The target was a DNA-binding protein from Geobacteraceae, possibly a single domain of it.

Target sequence: MKPETVEWVDKADADLDTAKREVAIVESPNYDAVCFHSQQCAEKYLKAVMVEDGLRVPRIHDLEALLNLLTSQHPELQKVIHLARILSAMAVEVRYPGMTADEDDAEESVRAAVAIREVVRVVFGC

Starting nanobody, numbered sequentially along the chain: QVQLQESGGGLVQAGGSLRLSCAASGSSSSIFVMGWYRQAPGKQREFVAISFDEIAFYAGSVKGRFTISRDNAKNTVYLQMNSLEPEDTAVYYCNVDSVYGDYWGQGTQVTVSA

The predicted pose of the binder on its target:
Amino acid sequence: MKPETVEWVDKADADLDTAKREVAIVESPNYDAVCFHSQQCAEKYLKAVMVEDGLRVPRIHDLEALLNLLTSQHPELQKVIHLARILSAMAVEVRYPGMTADEDDAEESVRAAVAIREVVRVVFGC
Amino acid sequence: QVQLQESGGGLVQAGGSLRLSCAASGSSSSIFVMGWYRQAPGKQREFVAISFDEIAFYAGSVKGRFTISRDNAKNTVYLQMNSLEPEDTAVYYCNVDSVYGDYWGQGTQVTVSA
């Protein structure tokens, strides 16, 4: 992997580590933060693929939009589009007052981020 | 907490087959991505296969020869290894990447003789 790609991966892994620590908290976990950091992990992994391919990293946060730019070169990424939709929707909803993630939302977000990460690792040959 | 127990390793002649098993015990609701990695002497651990939902991915060096499968009711992942080559000789590790953590088995030795 290129040095810049490694930097993106390191930042993505830090987001997922934060999400996993928070979802495991017994008393008063912040499930909104879990959803946010899960989405950030997936976003940074997809941007890491763009960097490794020599593409410009767009200023896009929509995971499906990012995937649509990548699936022609990496058809295996098609298999996670549905997870990206779920993850993007949850991260947007928790930004608004009166909308709060529950434990099931948080766990689903972490699962989606883990799956996207593992498929991107297959793309890198890791 | 999740604990992993691998089995099925051993000595086999080139061209032979082995089936590895890995049973996960503990919280079954947290288990999502299960996989296999291997480490040959003096080398870094390398990806072999992963499975989540009904989707599977393989390293290029094993594709078409190895098959990952799961029994979700038993929280058990399998690796069917066919057409084994001496280069497949390694310690094979089970991995679970769950919502709450990343867990590794102790490993099972696979030795493929010429």

All structures and binding outcomes described here were predicted by computer, and none was measured.

F52Y, applied to the starting nanobody, yielded a far looser predicted binder of the target. Binder Phe52, in CDR2, had rested against target Ala115 and Val119, whereas the mutant could not be placed reliably. The added hydroxyl may have been poorly accommodated among these nonpolar side chains.

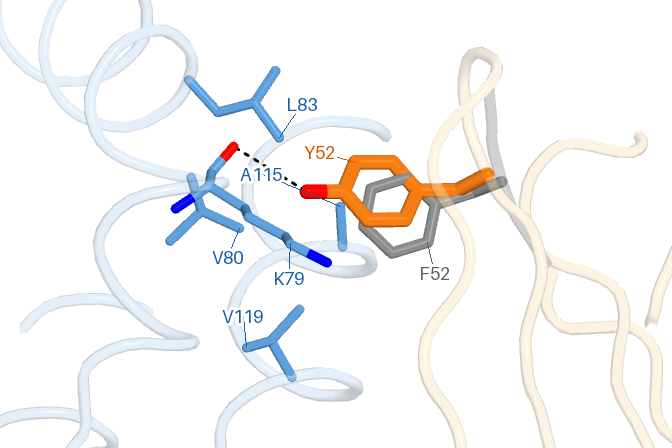
F52Y beside target Lys79, Val80, Leu83, Ala115 and Val119, with the old side chain gray, the new one orange and target residues blue. These views use one predicted model apiece and draw its polar contacts as dashes; the text goes by what most predictions agree on, which may be fewer bonds.

Predicted binding by the F32Y/F57R mutant trailed that of the running best, still the starting design, by a wide margin. Binder Phe32 (CDR1) had contacted target Arg111 and Ala115, and Phe57 (CDR2) had met target Glu76, Lys79 and Val119. Both swaps made hydrophobic positions more polar, but no dependable complex emerged, and their effects could not be separated.

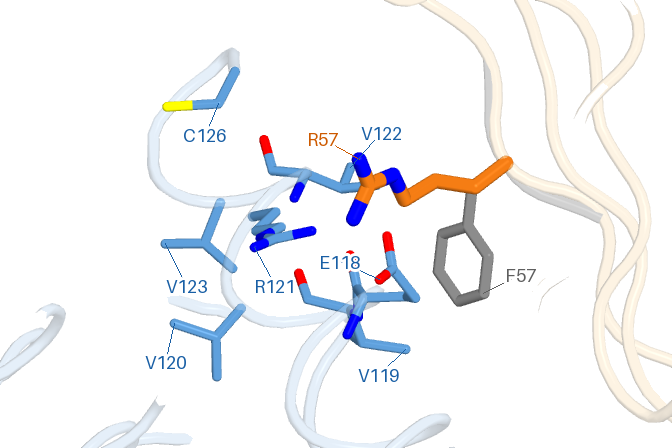
F57R, laid onto the earlier design's pose, near target Glu118 to Val123 and Cys126.

The modelled complex between the target and the F57V mutant was tighter than that of the running best. Valine gave up the ring's contacts with target Glu76, Lys79 and Val119 for one with Val122, and binder Asp53 gained a hydrogen bond to target His82. The smaller side chain may have let CDR2 settle more favorably against the helices. F57V was carried forward.

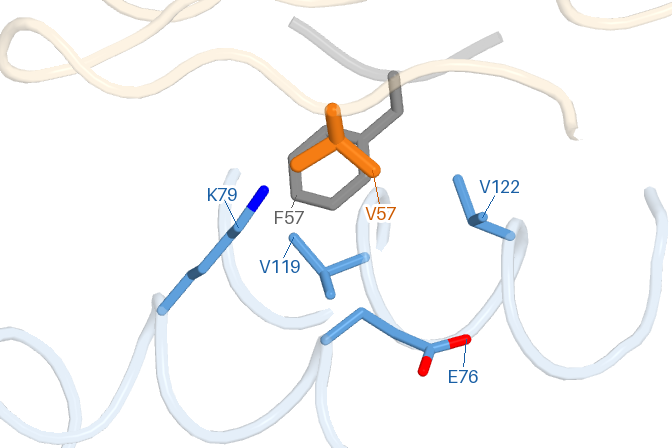
F57V with target Glu76, Lys79, Val119 and Val122.

V99L yielded a looser predicted binder than the running best. Binder Val99, in CDR3, had nestled among target Val23, Glu107, Val110 and Arg111, of which leucine retained only Glu107 and Val110. The neighboring binder Tyr100 also lost its contact with Val23 and its hydrogen bond to Glu107, suggesting that the longer side chain displaced the loop from a snug site.

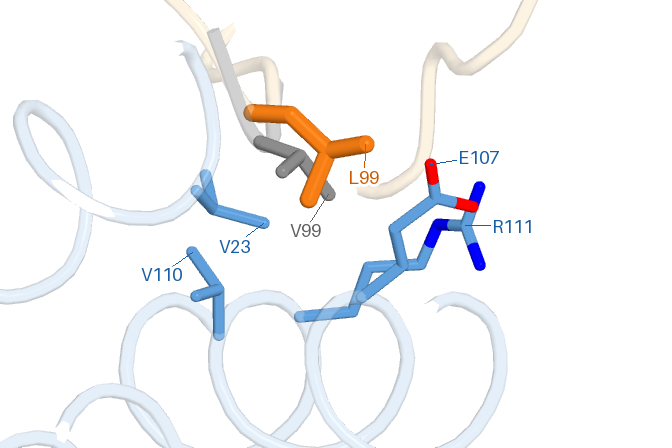
V99L with target Val23, Glu107, Val110 and Arg111.

Computed binding by the Y100N mutant fell short of that of the running best. Binder Tyr100 had lain against target Val23 and Ala24 while hydrogen-bonding to Glu107. Asparagine made no persistent contact, probably because it lacked both the broad ring and the reach of tyrosine.

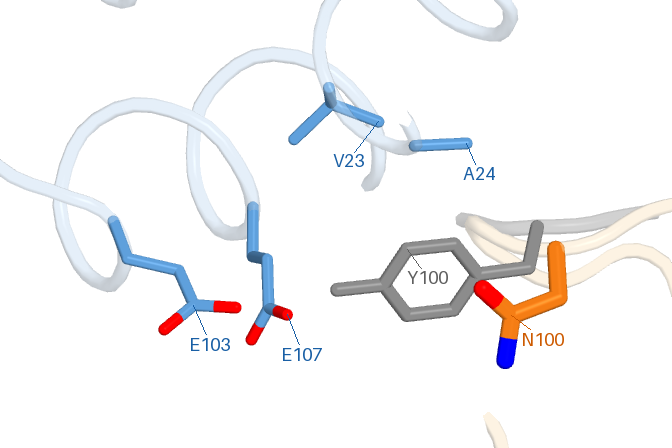
Y100N with target Val23, Ala24, Glu103 and Glu107.

The Y100H mutant was predicted to hold the target less tightly than the running best did. Histidine preserved neither the packing against target Val23 and Ala24 nor the bond to Glu107. A smaller, more polar ring apparently could not replace a phenol that served nonpolar and acidic neighbors at once.

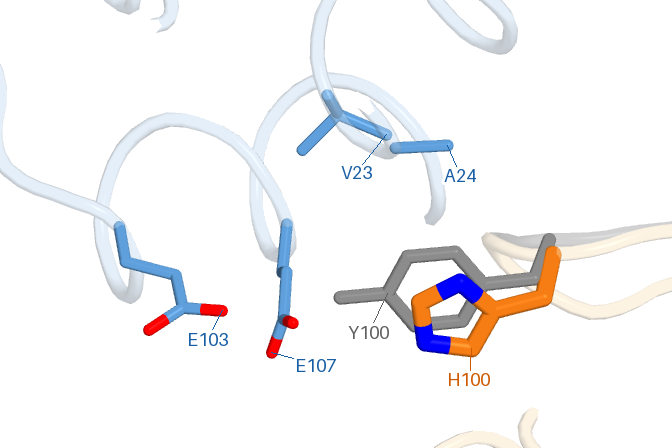
Y100H with target Val23, Ala24, Glu103 and Glu107.

D53L gave a looser modelled binder than the running best. Binder Asp53, in CDR2, had hydrogen-bonded to target His82, whereas leucine could form no such side-chain bond and only grazed target Leu83. A polar partner appeared to have been exchanged for very little hydrophobic packing.

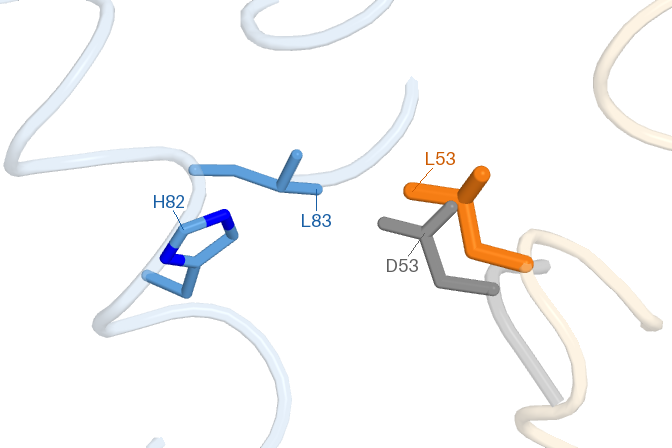
D53L with target His82 and Leu83.

Predicted binding by the D53I mutant lagged far behind that of the running best. Isoleucine likewise forfeited the hydrogen bond and merely brushed target His82 and Leu83, while binder Val33 lost contact with target Ala115. Branching close to the backbone may have disturbed the loop's seating, which could account for a larger penalty than with leucine.

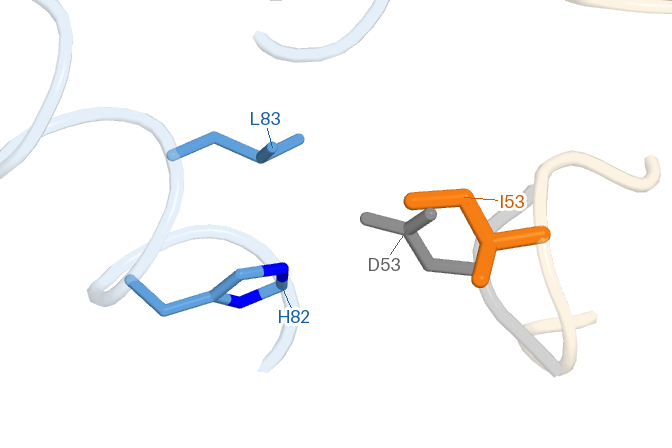
D53I with target His82 and Leu83.

The complex between the target and the D97N mutant was computed to be tighter than that of the running best. Binder Asp97, in CDR3, had formed salt bridges with target Lys20 and Arg117 and touched Val114, but it also lay near the like-charged Glu118. Asparagine kept Val114, hydrogen-bonded to Arg117 and packed against Glu118. Binder Val33 gained contact with target Glu118 and lost Val114, and binder Ser98 lost a backbone hydrogen bond to target Lys20. Relief of charge repulsion plausibly outweighed the lost salt bridges. D97N joined F57V in the running best.

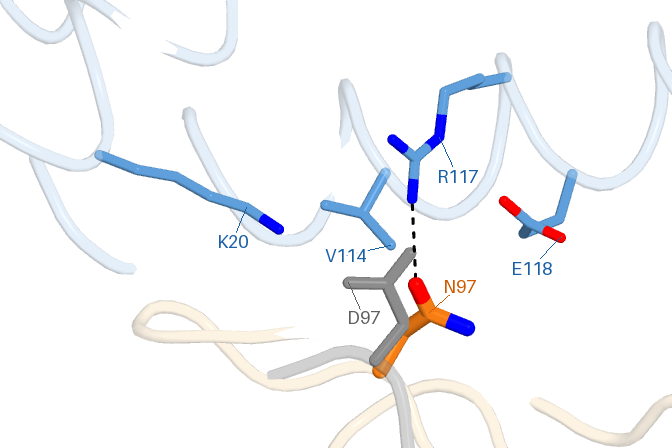
D97N with target Lys20, Val114, Arg117 and Glu118.

I31V yielded a binder predicted to be about equivalent to the running best. Neither isoleucine nor valine at this CDR1 position engaged the target consistently, so removing one carbon presumably mattered little. Ile31 was retained.

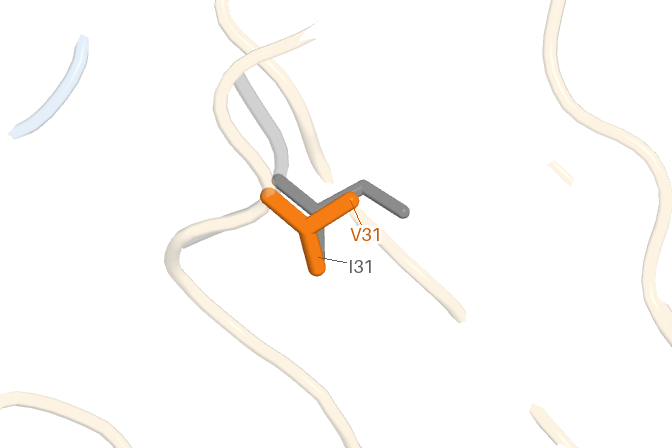
I31V, with no target residue near enough to be drawn.

Modelled binding by the V33L/S98D mutant surpassed that of the running best. In CDR1, binder Val33 had contacted target Ala115 and Glu118, whereas leucine covered Val114 and Ala115, a more uniformly nonpolar pair. In CDR3, Ser98 had skimmed target Lys20 and Val114, and aspartate only skimmed Lys20. Binder Tyr100 gained a hydrogen bond to target Glu103 and packing against Glu107, although binder Asn97 lost its bond to target Arg117. Better hydrophobic matching or attraction to Lys20 could have helped, but neither swap was tested alone. Both were carried forward.

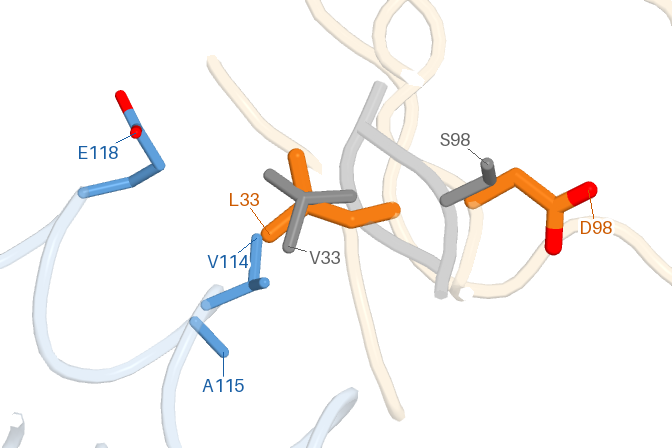
V33L and S98D with target Val114, Ala115 and Glu118.

The F32H mutant was predicted to grip the target about as tightly as the running best did. Histidine at binder position 32 kept the contact with target Arg111 and gave up the one with Ala115, which suggested that the latter contributed little. Phe32 stayed in place.

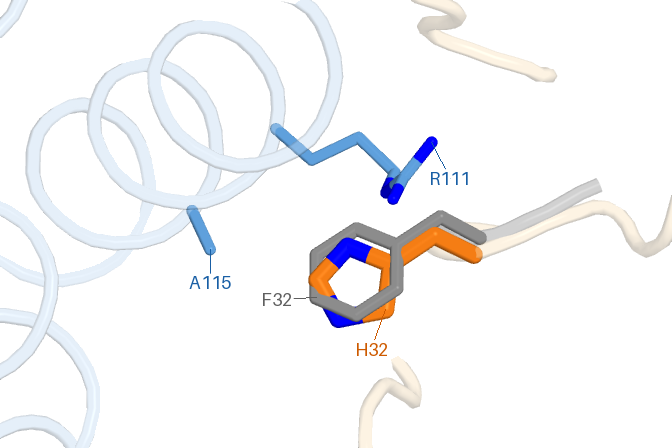
F32H with target Arg111 and Ala115.

F32Y together with F52L produced a much looser predicted binder than the running best. Binder Tyr32 kept target Arg111 but not Ala115. Binder Phe52 by now spanned target Val80, Leu83, Ala115 and Val119, of which leucine reached only Ala115, and the bond from binder Asp53 to target His82 disappeared. Since histidine at position 32 had shed the same contact harmlessly, underfilling at position 52 was the likelier cause, though the swaps were not separated.

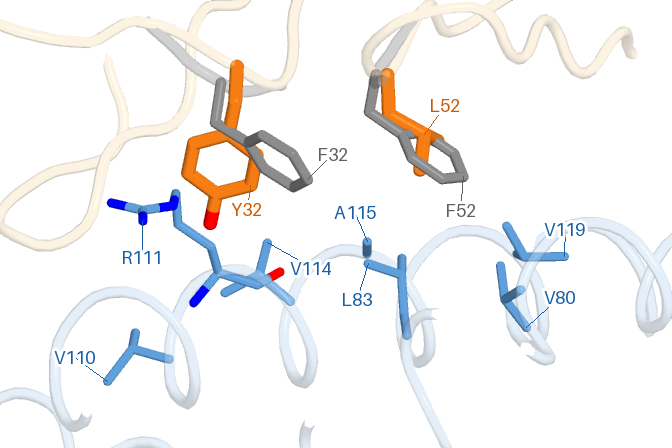
F52L and F32Y with target Val80, Leu83, Val110, Arg111, Val114, Ala115 and Val119.

Computed binding by the I55L mutant resembled that of the running best. Both isomers at this CDR2 position leaned on target Lys79, whose flexible side chain probably accommodated either shape. The swap was not adopted.

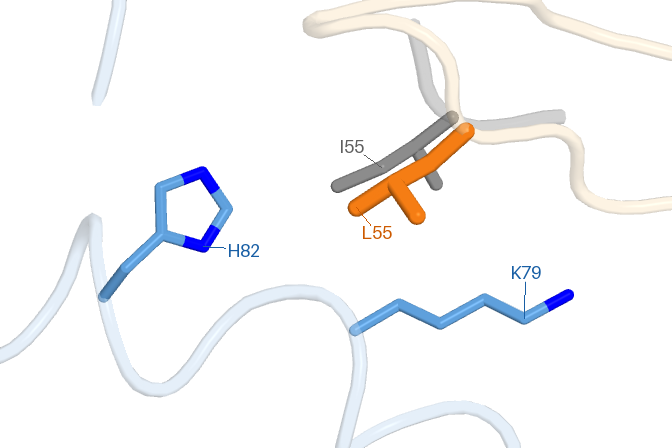
I55L with target Lys79 and His82.

The I50M/F52R mutant was predicted to bind the target far less tightly than the running best did. In the binder's CDR2, Ile50 had contacted target Glu118 and Phe52 had occupied the target's nonpolar patch, but the mutant found no convincing placement. A charged arginine in that patch was a plausible cause, although a contribution from methionine could not be excluded.

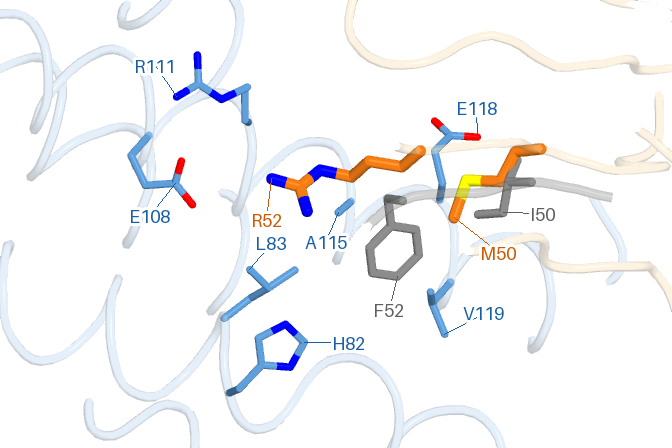
F52R and I50M with target His82, Leu83, Glu108, Arg111, Ala115, Glu118 and Val119.

D53E yielded a predicted binder on a par with the running best. Glutamate preserved the hydrogen bond to target His82 and added packing against it. The position thus seemed to accept a carboxylate at either length, and binder Asp53 was kept.

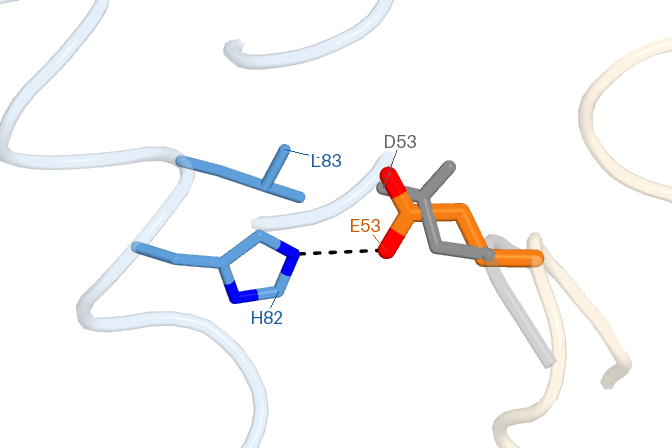
D53E with target His82 and Leu83.

Modelled binding by the F52W mutant roughly matched that of the running best, which remained unchanged. Tryptophan covered target Val80, Leu83, Ala115 and Val119 as phenylalanine had, so bulk alone was unlikely to explain the earlier result with tyrosine. Binder Asp53 lost its bond to target His82 with no evident net cost, hinting that the penalties for aliphatic residues at position 53 involved more than that bond.

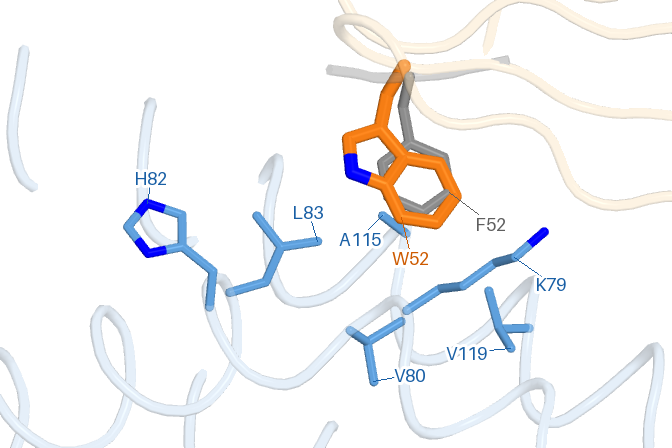
F52W with target Lys79, Val80, His82, Leu83, Ala115 and Val119.

The computed complex between the target and the F52D mutant was far weaker than that of the running best. With the ring removed from target Val80, Leu83, Ala115 and Val119, no credible binding arrangement was obtained. Aspartate probably both underfilled the patch and brought a charge into nonpolar surroundings.

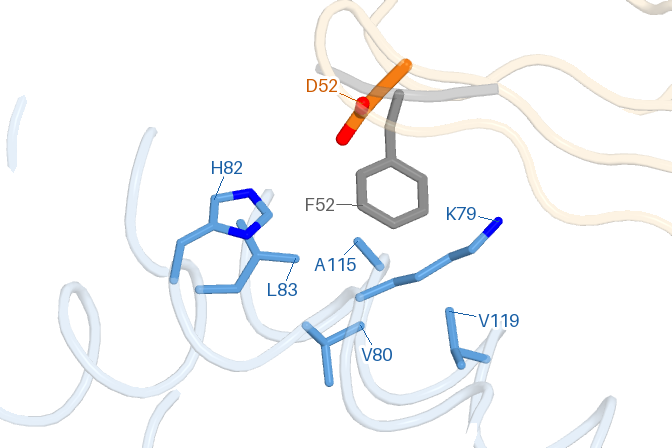
F52D with target Lys79, Val80, His82, Leu83, Ala115 and Val119.

The best design overall carried V33L, F57V, D97N and S98D. It had a confidently modelled interface and was predicted to bind far better than the starting nanobody.

Final sequence: QVQLQESGGGLVQAGGSLRLSCAASGSSSSIFLMGWYRQAPGKQREFVAISFDEIAVYAGSVKGRFTISRDNAKNTVYLQMNSLEPEDTAVYYCNVNDVYGDYWGQGTQVTVSA

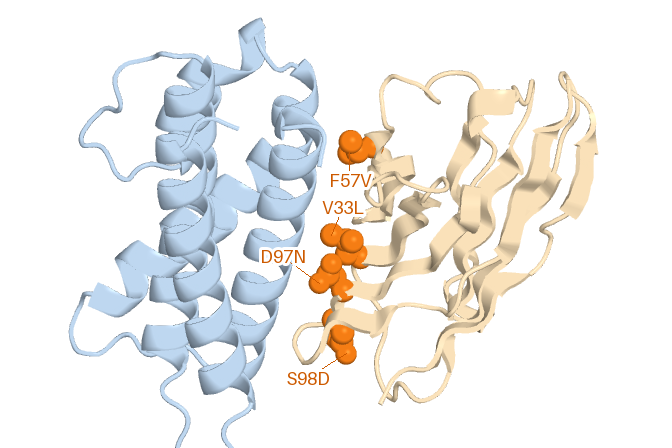
The whole final complex, with the target pale blue, the binder pale orange and side chains that differ from the start as orange spheres.

For this helical site, the predictions favored a large, mostly nonpolar aromatic residue, phenylalanine or tryptophan, at binder position 52, covering target Val80, Leu83, Ala115 and Val119. Nearby, they favored aspartate or glutamate at position 53 facing target His82, and a compact valine at 57 against target Val122. In CDR3 they preferred a neutral amide at 97 near target Val114 and Glu118, valine at 99 between target Val23 and Val110, and tyrosine at 100 bridging target Val23 and Ala24 to Glu103 and Glu107. Leu33 with Asp98 was supported only as a pair, while binder positions 31, 32 and 55 each tolerated a modest change. The binder's framework residues Tyr37 and Phe47, which hydrogen-bonded to target Glu118 and packed against Val122 respectively, were not varied.

The predictions argued against tyrosine or aspartate at binder position 52, and less directly against leucine or arginine there. They also disfavored aliphatic residues at 53, an acid at 97 beside target Glu118, the longer leucine at 99 and smaller polar replacements for Tyr100.